# Shaping a nanobody against superoxide dismutase

The surface this nanobody covers on superoxide dismutase from Nitrososphaerota is mostly helical, with an adjoining loop. It mixes aromatic and other nonpolar side chains with charged ones.

Target sequence: MSGEFHPQYISSILSDLSTIPESVRNDVAFFGGGFENHKLFWETMTPKNDGNPGGKLGDSIDVYFDNFENFKKIFSNKAMSIEGSGWCWLVFNQTFNKIEMVITSNQDSPWSIRKIPLLGLDMWEHAYYLKYNNKKSDYIISWWNVVNWDYVENRFSELSD

Starting nanobody: QVQLVESGGGLVQAGGSLRLSCAASGFTLSNSNVWWYRQAPGKEREWVAAIYAIGGRTWYADSVKGRFTISRDNAKNTVYLQMNSLKPEDTAVYYCNVITFSREIGLGQYWGQGTQVTVSA

In silico complex, binder last:
């Protein structure tokens, strides 16, 4: 048997930070969380999207958020509400077999609150972007245009029944 | 000024090889997702290959798997597409596309102007 569990290994550590020695726990959370968060951020980007999630994910969005336009509105408002550095997430809640939206601070990972990240928006740079180029809202609009919904759909389908 | 420049195209016989380059200026490709697309005359632009910023994972369209290889040289700020066992149906203009995320540029998407590849029978 062989396996390469690089992403699973980090997610396992992030799922139970209490097992990490206290002297390094903050560093592991910051660098481990930062790595996992950014990896998903980049993997969920594409130069061409059709703008709409389909399949099981599209159905779940309709069930829990009414429709995709309302989903985007709610998500965008949550991302805009973040003060300081953090992330806004679409996650899968295994206990209730449903999608949810959550916010994490700094580089904290949804794995650490026992949620499986499906899609994440990096809000760490919002103060920098506001200063130099774009307001938070312009950044979020640009990001919606590059989300790889096929990737997110496949990820959700592998986790859900 | 942000710029992407493709090069390395040309005329080649079927079965031959070419290496395309996508060189960036004004930003670093090491923290960017890069895709190759191609467009044959009278056809829509189609995806060929991708390399992601983190982890360096690569992906290929079924039509080019095993023949084409995408790679990145961070020292030269360049992404390559090595094309082997070329076929006449690979004839197209090849474009690179970049999505980058940096404090200087924000979230940006850029296309190169393309390079012509012609594969003769």
């Amino acid at each position: 048997m062989s396996g390469e569990f690089h992403p699973q290994y980090i997610s396992s550590i992030l799922s139970d930070l209490s097992t990490i020695p206290e002297s390094v726990r903050n560093d592991v959370a910051f660098f481990g969380g930062g790595f996992e968060n950014h990896k998903l951020f980049w993997e969920t980007m594409t130069p061409k999207n059709d703008g709409n999630p389909g399949g099981k994910l599209g159905d779940s969005i309709d069930v829990y958020f009414d429709n995709f336009e309302n989903f985007k509105k709610i998500f965008s408002n949550k991302a805009m509400s973040i003060e300081g550095s953090g992330w806004c997430w679409l996650v899968f809640n295994q206990t209730f077999n449903k999608i949810e939206m959550v916010i994490t601070s700094n580089q904290d990972s949804p794995w650490s609150i026992r949620k499986i990240p499906l899609l994440g928006l990096d809000m760490w740079e919002h103060a920098y972007y506001l200063k130099y180029n774009n307001k938070k809202s312009d950044y979020i609009i640009s990001w919606w245009n590059v989300v790889n919904w096929d990737y997110v759909e496949n990820r959700f389908s592998e986790l859900s029944d | 000024q942000v710029q992407l420049v493709e090069s390395g195209g040309g005329l080649v016989q079927a079965g031959g090889s070419l290496r395309l380059s996508c060189a960036a200026s004004g930003f670093t490709l090491s923290n960017s997702n890069v895709w190759w697309y191609r467009q044959a005359p009278g056809k829509e632009r189609e995806w060929v290959a991708a390399i992601y910023a983190i982890g360096g994972r690569t992906w290929y369209a079924d039509s080019v798997k095993g023949r084409f290889t995408i790679s990145r040289d961070n020292a030269k700020n360049t992404v390559y597409l090595q094309m082997n066992s070329l076929k006449p149906e690979d004839t197209a203009v090849y474009y690179c596309n970049v999505i980058t995320f940096s404090r200087e540029i924000g979230l940006g998407q850029y296309w190169g102007q393309g390079t012509q590849v012609t594969v003769s029978a």

Every structure and outcome here reflects a prediction model's picture of the interface, and none is a laboratory measurement. Residues are numbered sequentially along each chain, without an antibody numbering scheme. Each round mutates the incumbent, the best design so far, and is judged against it.

## Round 1: A53G

Problem: What happens when A53G removes a methyl group from the binder's CDR2?

Solution: Computed binding goes down sharply. A53 rests against target W42, whereas the glycine variant has no reliable pose. Losing that small nonpolar contact, or loosening the backbone, may be responsible.

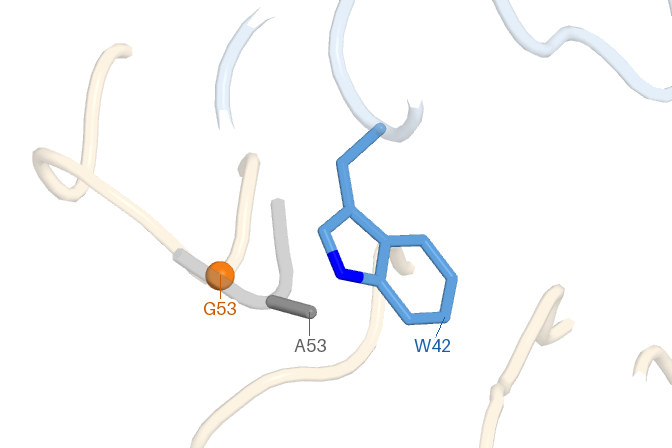
A53G beside target W42, with the old side chain in gray, the new one in orange and target residues in blue. Throughout, dashed lines are the polar contacts of just the one model drawn; a bond that most other predictions lack is treated as absent in the text.

## Round 2: Y52F/N97L

Problem: Does the binder gain from Y52F/N97L, which makes CDR2 and CDR3 less polar?

Solution: The pair is predicted to weaken binding greatly. In the incumbent, Y52 lies against target E43 and N97 against target P47. The variant cannot be placed with confidence, leaving no contacts to show which mutation is at fault.

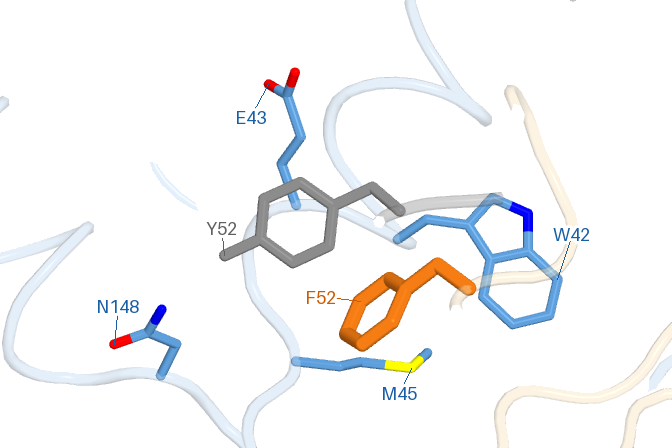
Y52F with target W42, E43, M45 and N148.

## Round 3: N33I/W35L

Problem: How does CDR1 respond to two aliphatic replacements, N33I/W35L?

Solution: Predicted binding falls steeply, and no dependable pose emerges. Binder N33 hydrogen-bonds to the backbone of target W42, which an isoleucine side chain cannot do. Binder W35 covers target M45, T46 and P47 with a ring much broader than leucine. Either loss could matter.

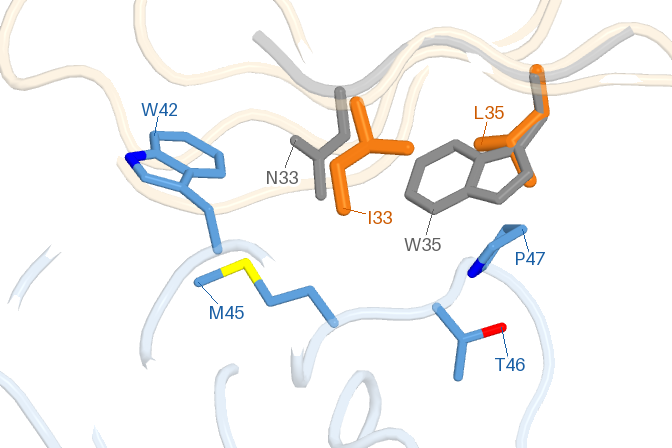
N33I/W35L laid onto the earlier design's pose, with target W42, M45, T46 and P47.

## Round 4: N31Y/L107F

Problem: What comes of N31Y/L107F, which adds aromatic rings to CDR1 and CDR3?

Solution: This pair is predicted to boost binding, and both mutations carry forward. Binder residue 31 only grazes target W42, before and after. F107 keeps leucine's contacts with target M45, Y139, S142 and W143 and also reaches V146, while binder F101 picks up target D122. The ring plausibly fills this largely nonpolar patch better, though this round cannot separate the mutations.

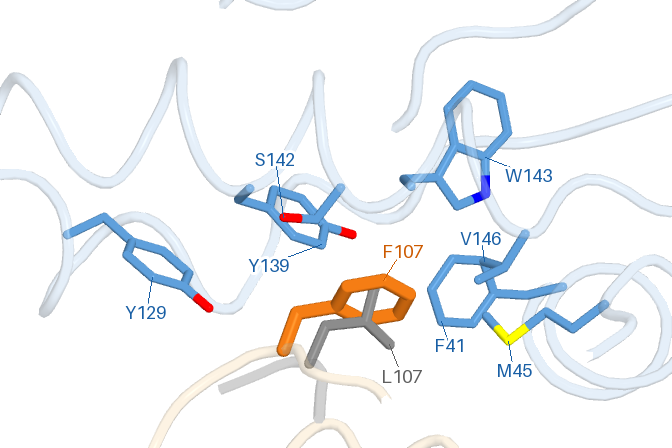
L107F among target M45, Y139, S142, W143 and V146.

## Round 5: F107L

Problem: With Y31 retained, what does the reversion F107L do?

Solution: Computed binding drops heavily. The incumbent's ring spans the target patch from M45 to V146, but the leucine version finds no convincing pose. In this background phenylalanine matters, and N31Y alone does not deliver the previous gain.

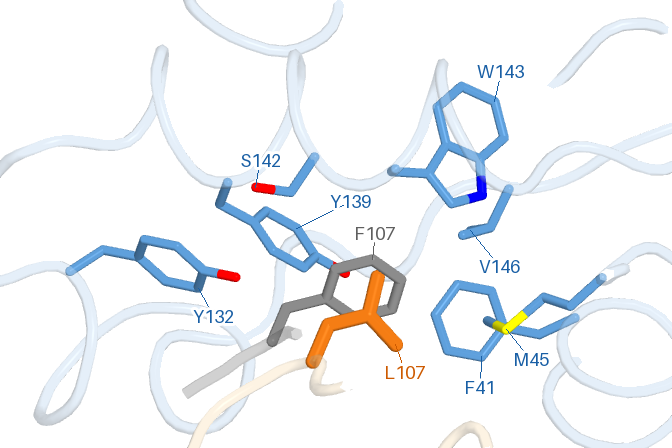
F107L with target M45, Y139, S142, W143 and V146.

## Round 6: F107H

Problem: How does a different ring fare in F107H?

Solution: Histidine is predicted to diminish binding severely, and its pose is uncertain. Smaller and more polar than phenylalanine, it probably makes a poor neighbor for target M45, W143 and V146.

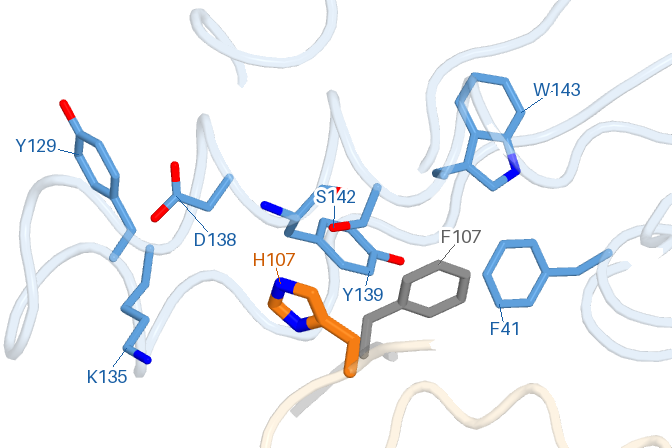
F107H near target F41, Y139, S142 and W143.

## Round 7: F101L

Problem: What follows when F101L trades another CDR3 ring for a branched chain?

Solution: Computed binding goes up, so L101 joins Y31 and F107 in the incumbent. F101 touches target F41, W42, D122 and Y139; leucine keeps F41 and W42, leaves D122 and Y139, and meets A127. A smaller nonpolar group may settle more easily beside these aromatics.

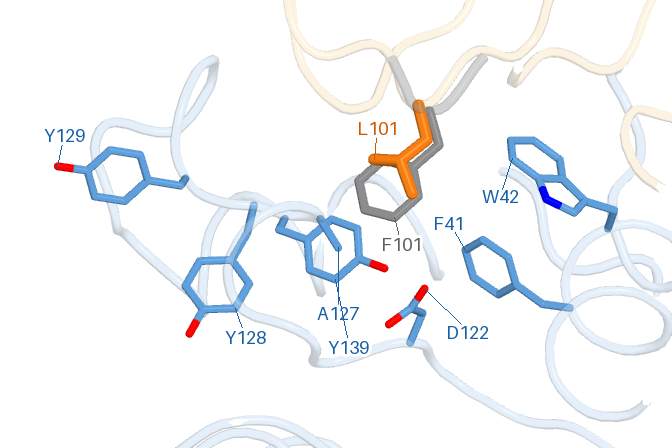
F101L with target F41, W42, D122, A127 and Y139.

## Round 8: Y31F/I99R/R103T

Problem: What is the effect of Y31F/I99R/R103T, which alters CDR1 and moves a positive charge within CDR3?

Solution: The trio is predicted to weaken binding, and the binder sits differently. F31 leaves the edge of target W42 for L130 and K135, with a backbone hydrogen bond to S142. R99 gives up isoleucine's packing on target M45 and V146 and makes a backbone hydrogen bond to N145. Binder residue 103 stays peripheral, brushing target S137 instead of L130. A charge at 99 may disfavor the earlier pose, but its effect is not isolated.

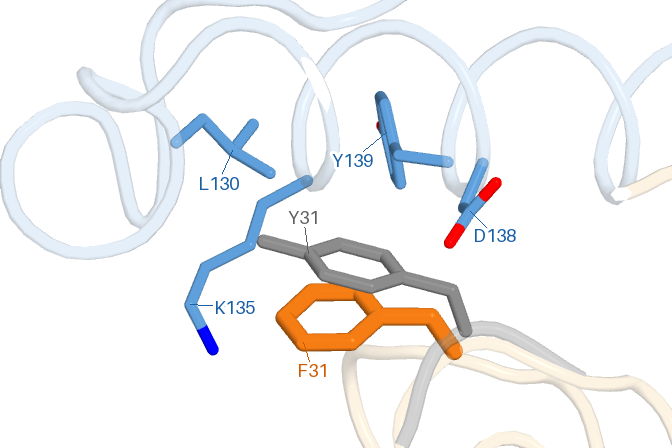
Y31F, with the old binder laid onto the new pose, near target L130, K135, D138 and Y139.

## Round 9: F107L

Problem: Now that the binder carries L101, how does F107L turn out?

Solution: Computed binding goes down, though less drastically than in round 5. L107 still meets target M45, Y139, S142 and W143, but loses V146 and the backbone hydrogen bonds that F107 makes to K131 and Y132 in this incumbent. Binder I99 gains target T46, apparently too little to compensate.

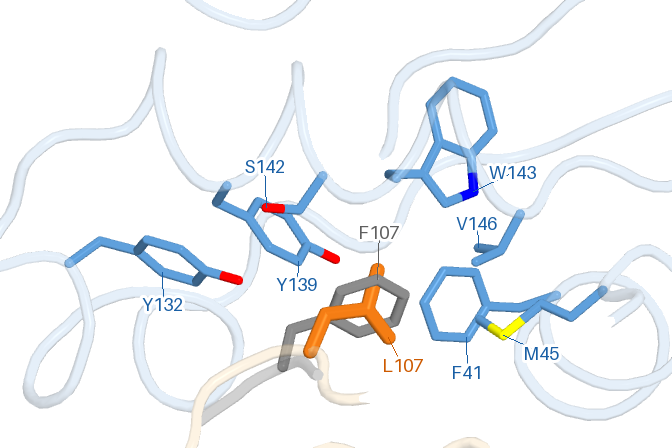
F107L with target M45, Y132, Y139, W143 and V146.

## Round 10: W35Q

Problem: Does the binder benefit from a polar amide in CDR1, as in W35Q?

Solution: A large loss of binding is predicted. Tryptophan lies across target M45, T46 and P47, which glutamine merely skims. New contacts from binder I99 to T46 and binder W111 to P47 do not make up the difference. This single mutation suggests that the target loop needs a broad nonpolar cover.

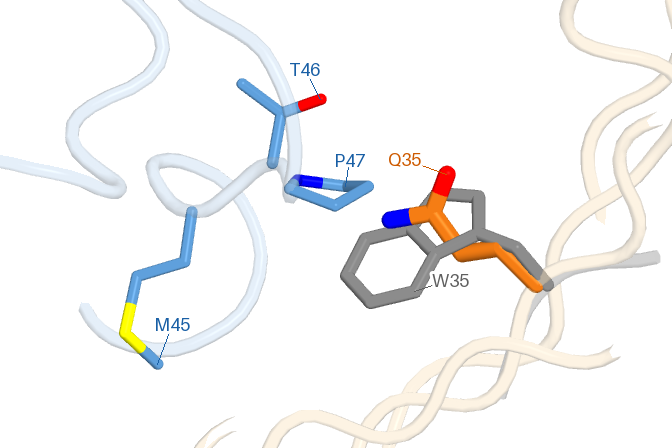
W35Q beside target M45, T46 and P47.

## Round 11: Y31V/S32Y/N33L

Problem: What happens when Y31V/S32Y/N33L rewrites a stretch of CDR1?

Solution: Computed binding plunges, and the placement is unreliable. Binder Y31 and S32 have only glancing contact with target W42, whereas N33 hydrogen-bonds to its backbone. As in round 3, losing that bond is a plausible cause, but other mutations accompany it.

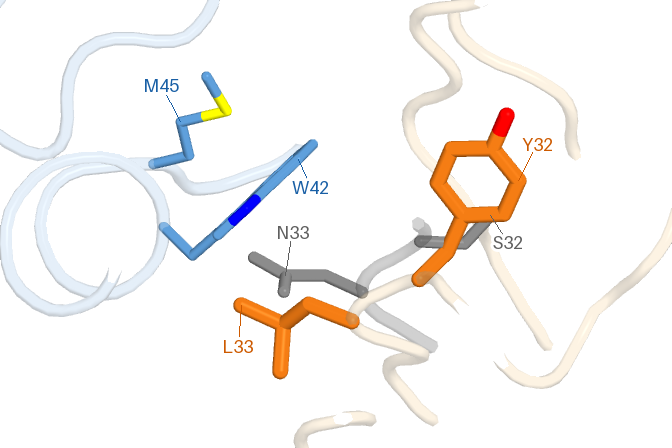
S32Y/N33L near target W42 and M45.

## Round 12: F107W/Q109N

Problem: How does F107W/Q109N fare, enlarging one CDR3 side chain and shortening another?

Solution: The combination is predicted to diminish binding. W107 adds target F41 and W42 and hydrogen-bonds to S142, but lacks F107's backbone bonds to K131 and Y132. Binder N109 replaces glutamine's packing on target P47 with a hydrogen bond to its backbone. The bulkier ring may shift CDR3 unfavorably, although either mutation could bear the cost.

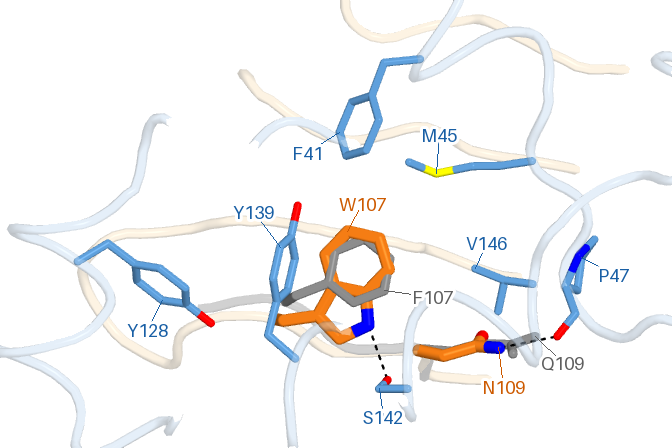
F107W/Q109N with target F41, M45, P47, Y139, S142 and V146.

## Round 13: Y52P/G55S/F107L

Problem: What results from Y52P/G55S/F107L, which combines CDR2 mutations with leucine at 107?

Solution: Together they are predicted to strengthen binding, and all three enter the incumbent. P52 touches target W42 as well as tyrosine's partner, E43. Where G55 has no lasting contact, S55 rests on E43 and hydrogen-bonds to it. Binder W59 also gains E43, and L101 gains target Y139.

Meanwhile L107 keeps only target Y139, S142 and W143, binder I54 loses K39, and I99 loses M45. Since F107L alone is unfavorable in round 9, the CDR2 pair probably supplies the gain. Proline may stiffen the loop while serine's hydroxyl engages the carboxylate, but their shares are unknown.

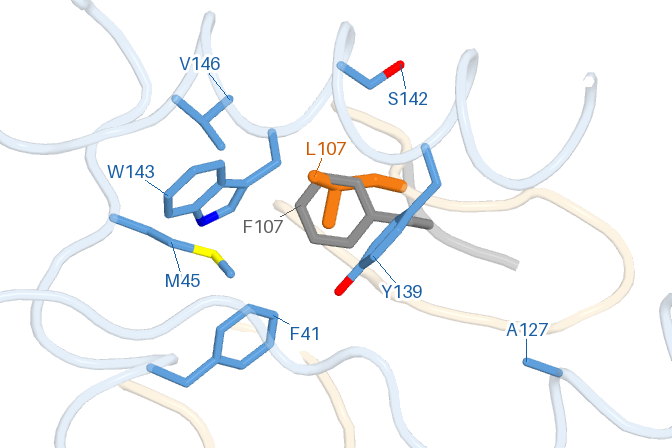
F107L with target M45, Y139, S142, W143 and V146.

## Round 14: A53S/I54T/L107F

Problem: What do two CDR2 hydroxyls and a CDR3 ring bring in A53S/I54T/L107F?

Solution: Computed binding goes down markedly. S53 and T54 still touch target W42, but T54 exchanges isoleucine's packing on F35 and H38 for a hydrogen bond to the K39 backbone. Binder P52 loses W42, and S55 no longer packs against E43. In CDR3, F107 regains target M45 and V146, I99 regains M45, and L101 trades Y139 for A127. Poorer CDR2 packing seems to outweigh those additions.

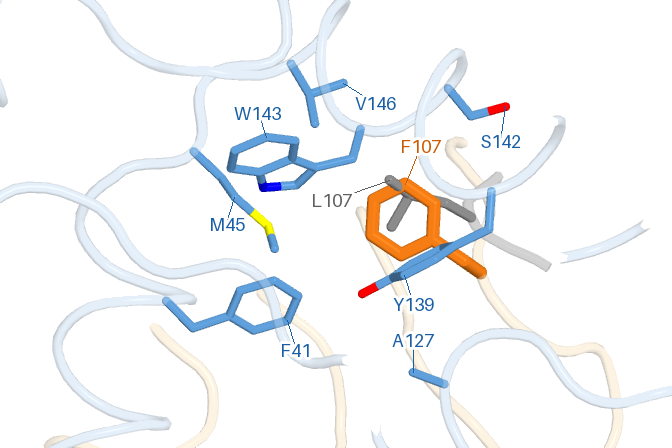
L107F among target M45, Y139, S142, W143 and V146.

## Round 15: Y31N/S55G/L107M

Problem: Where does Y31N/S55G/L107M lead, with two starting residues and a flexible methionine?

Solution: It is predicted to weaken binding substantially. Binder residue 31 remains at the fringe of target W42. G55 forfeits serine's bond and packing with target E43, and binder P52 slips off W42. M107 adds target M45, and framework Y37 reaches target K48. The result fits a useful role for S55 without proving it.

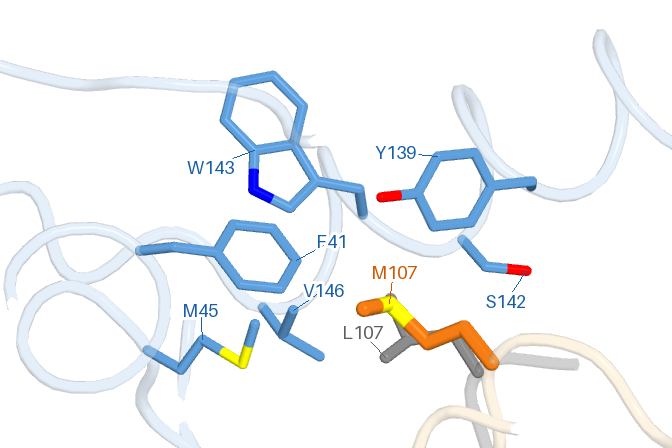
L107M with target M45, Y139, S142 and W143.

## Round 16: Y31D/N97F

Problem: How does the binder respond to an acid in CDR1 and a ring in CDR3, Y31D/N97F?

Solution: Predicted binding falls a long way. D31, like tyrosine, hardly meets target W42. F97 touches target P47 just as asparagine does, while binder Q109 loses that contact. Such modest contact changes do not explain so large a drop.

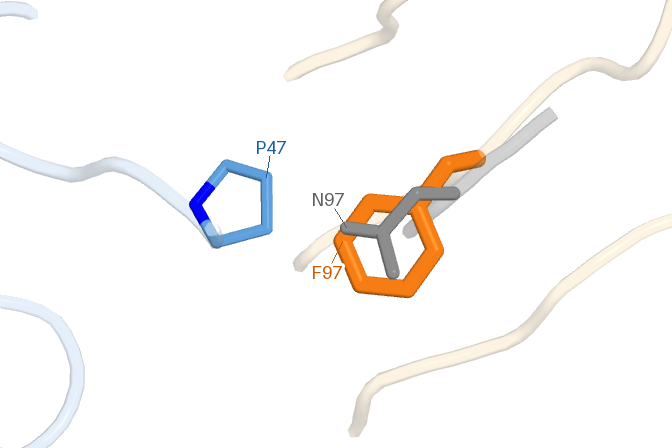
N97F beside target P47.

## What this target wants from a binder

The best design is the round 13 incumbent, which differs from the start by N31Y/Y52P/G55S/F101L. Its modelled interface is confident, and its predicted binding is far stronger than the starting nanobody's.

Final nanobody: QVQLVESGGGLVQAGGSLRLSCAASGFTLSYSNVWWYRQAPGKEREWVAAIPAISGRTWYADSVKGRFTISRDNAKNTVYLQMNSLKPEDTAVYYCNVITLSREIGLGQYWGQGTQVTVSA

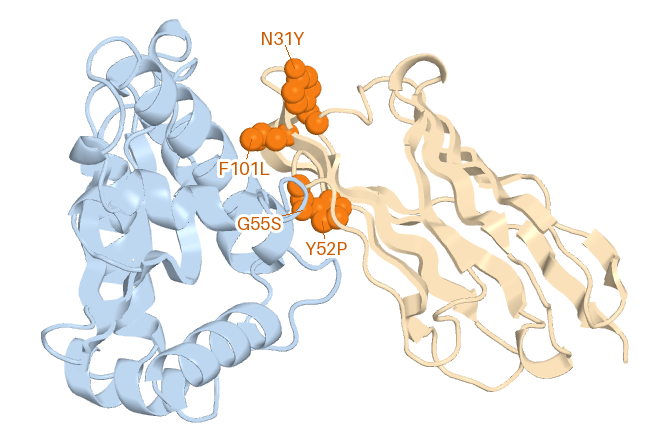
The whole final complex, with the target in pale blue, the binder in pale orange and side chains that differ from the start as orange spheres.

The predictions favor close nonpolar packing around target W42, supplied by binder P52, A53, I54 and L101, with N33 hydrogen-bonding to the target backbone there. I54 extends this cover to target F35 and H38, and leucine is preferred to phenylalanine at 101. Target E43 suits polar partners: a hydroxyl from binder S55 and a salt bridge from R57, with W59 alongside. The target's M45, T46 and P47 loop favors the broad ring of binder W35.

Binder position 107 calls for a hydrophobic side chain against target Y139 and W143. Phenylalanine beats leucine in the direct comparisons, yet leucine serves in the best design, alongside the remodelled CDR2.

The predictions argue most clearly against glycine at binder position 53, glutamine at 35 and histidine at 107. Combined mutations also caution, less specifically, against nonpolar replacements for N33 or N97, a charge at 99, and hydroxyls at 53 and 54. Across these rounds, a new hydrogen bond offers no assurance of better computed binding when nonpolar packing is lost with it.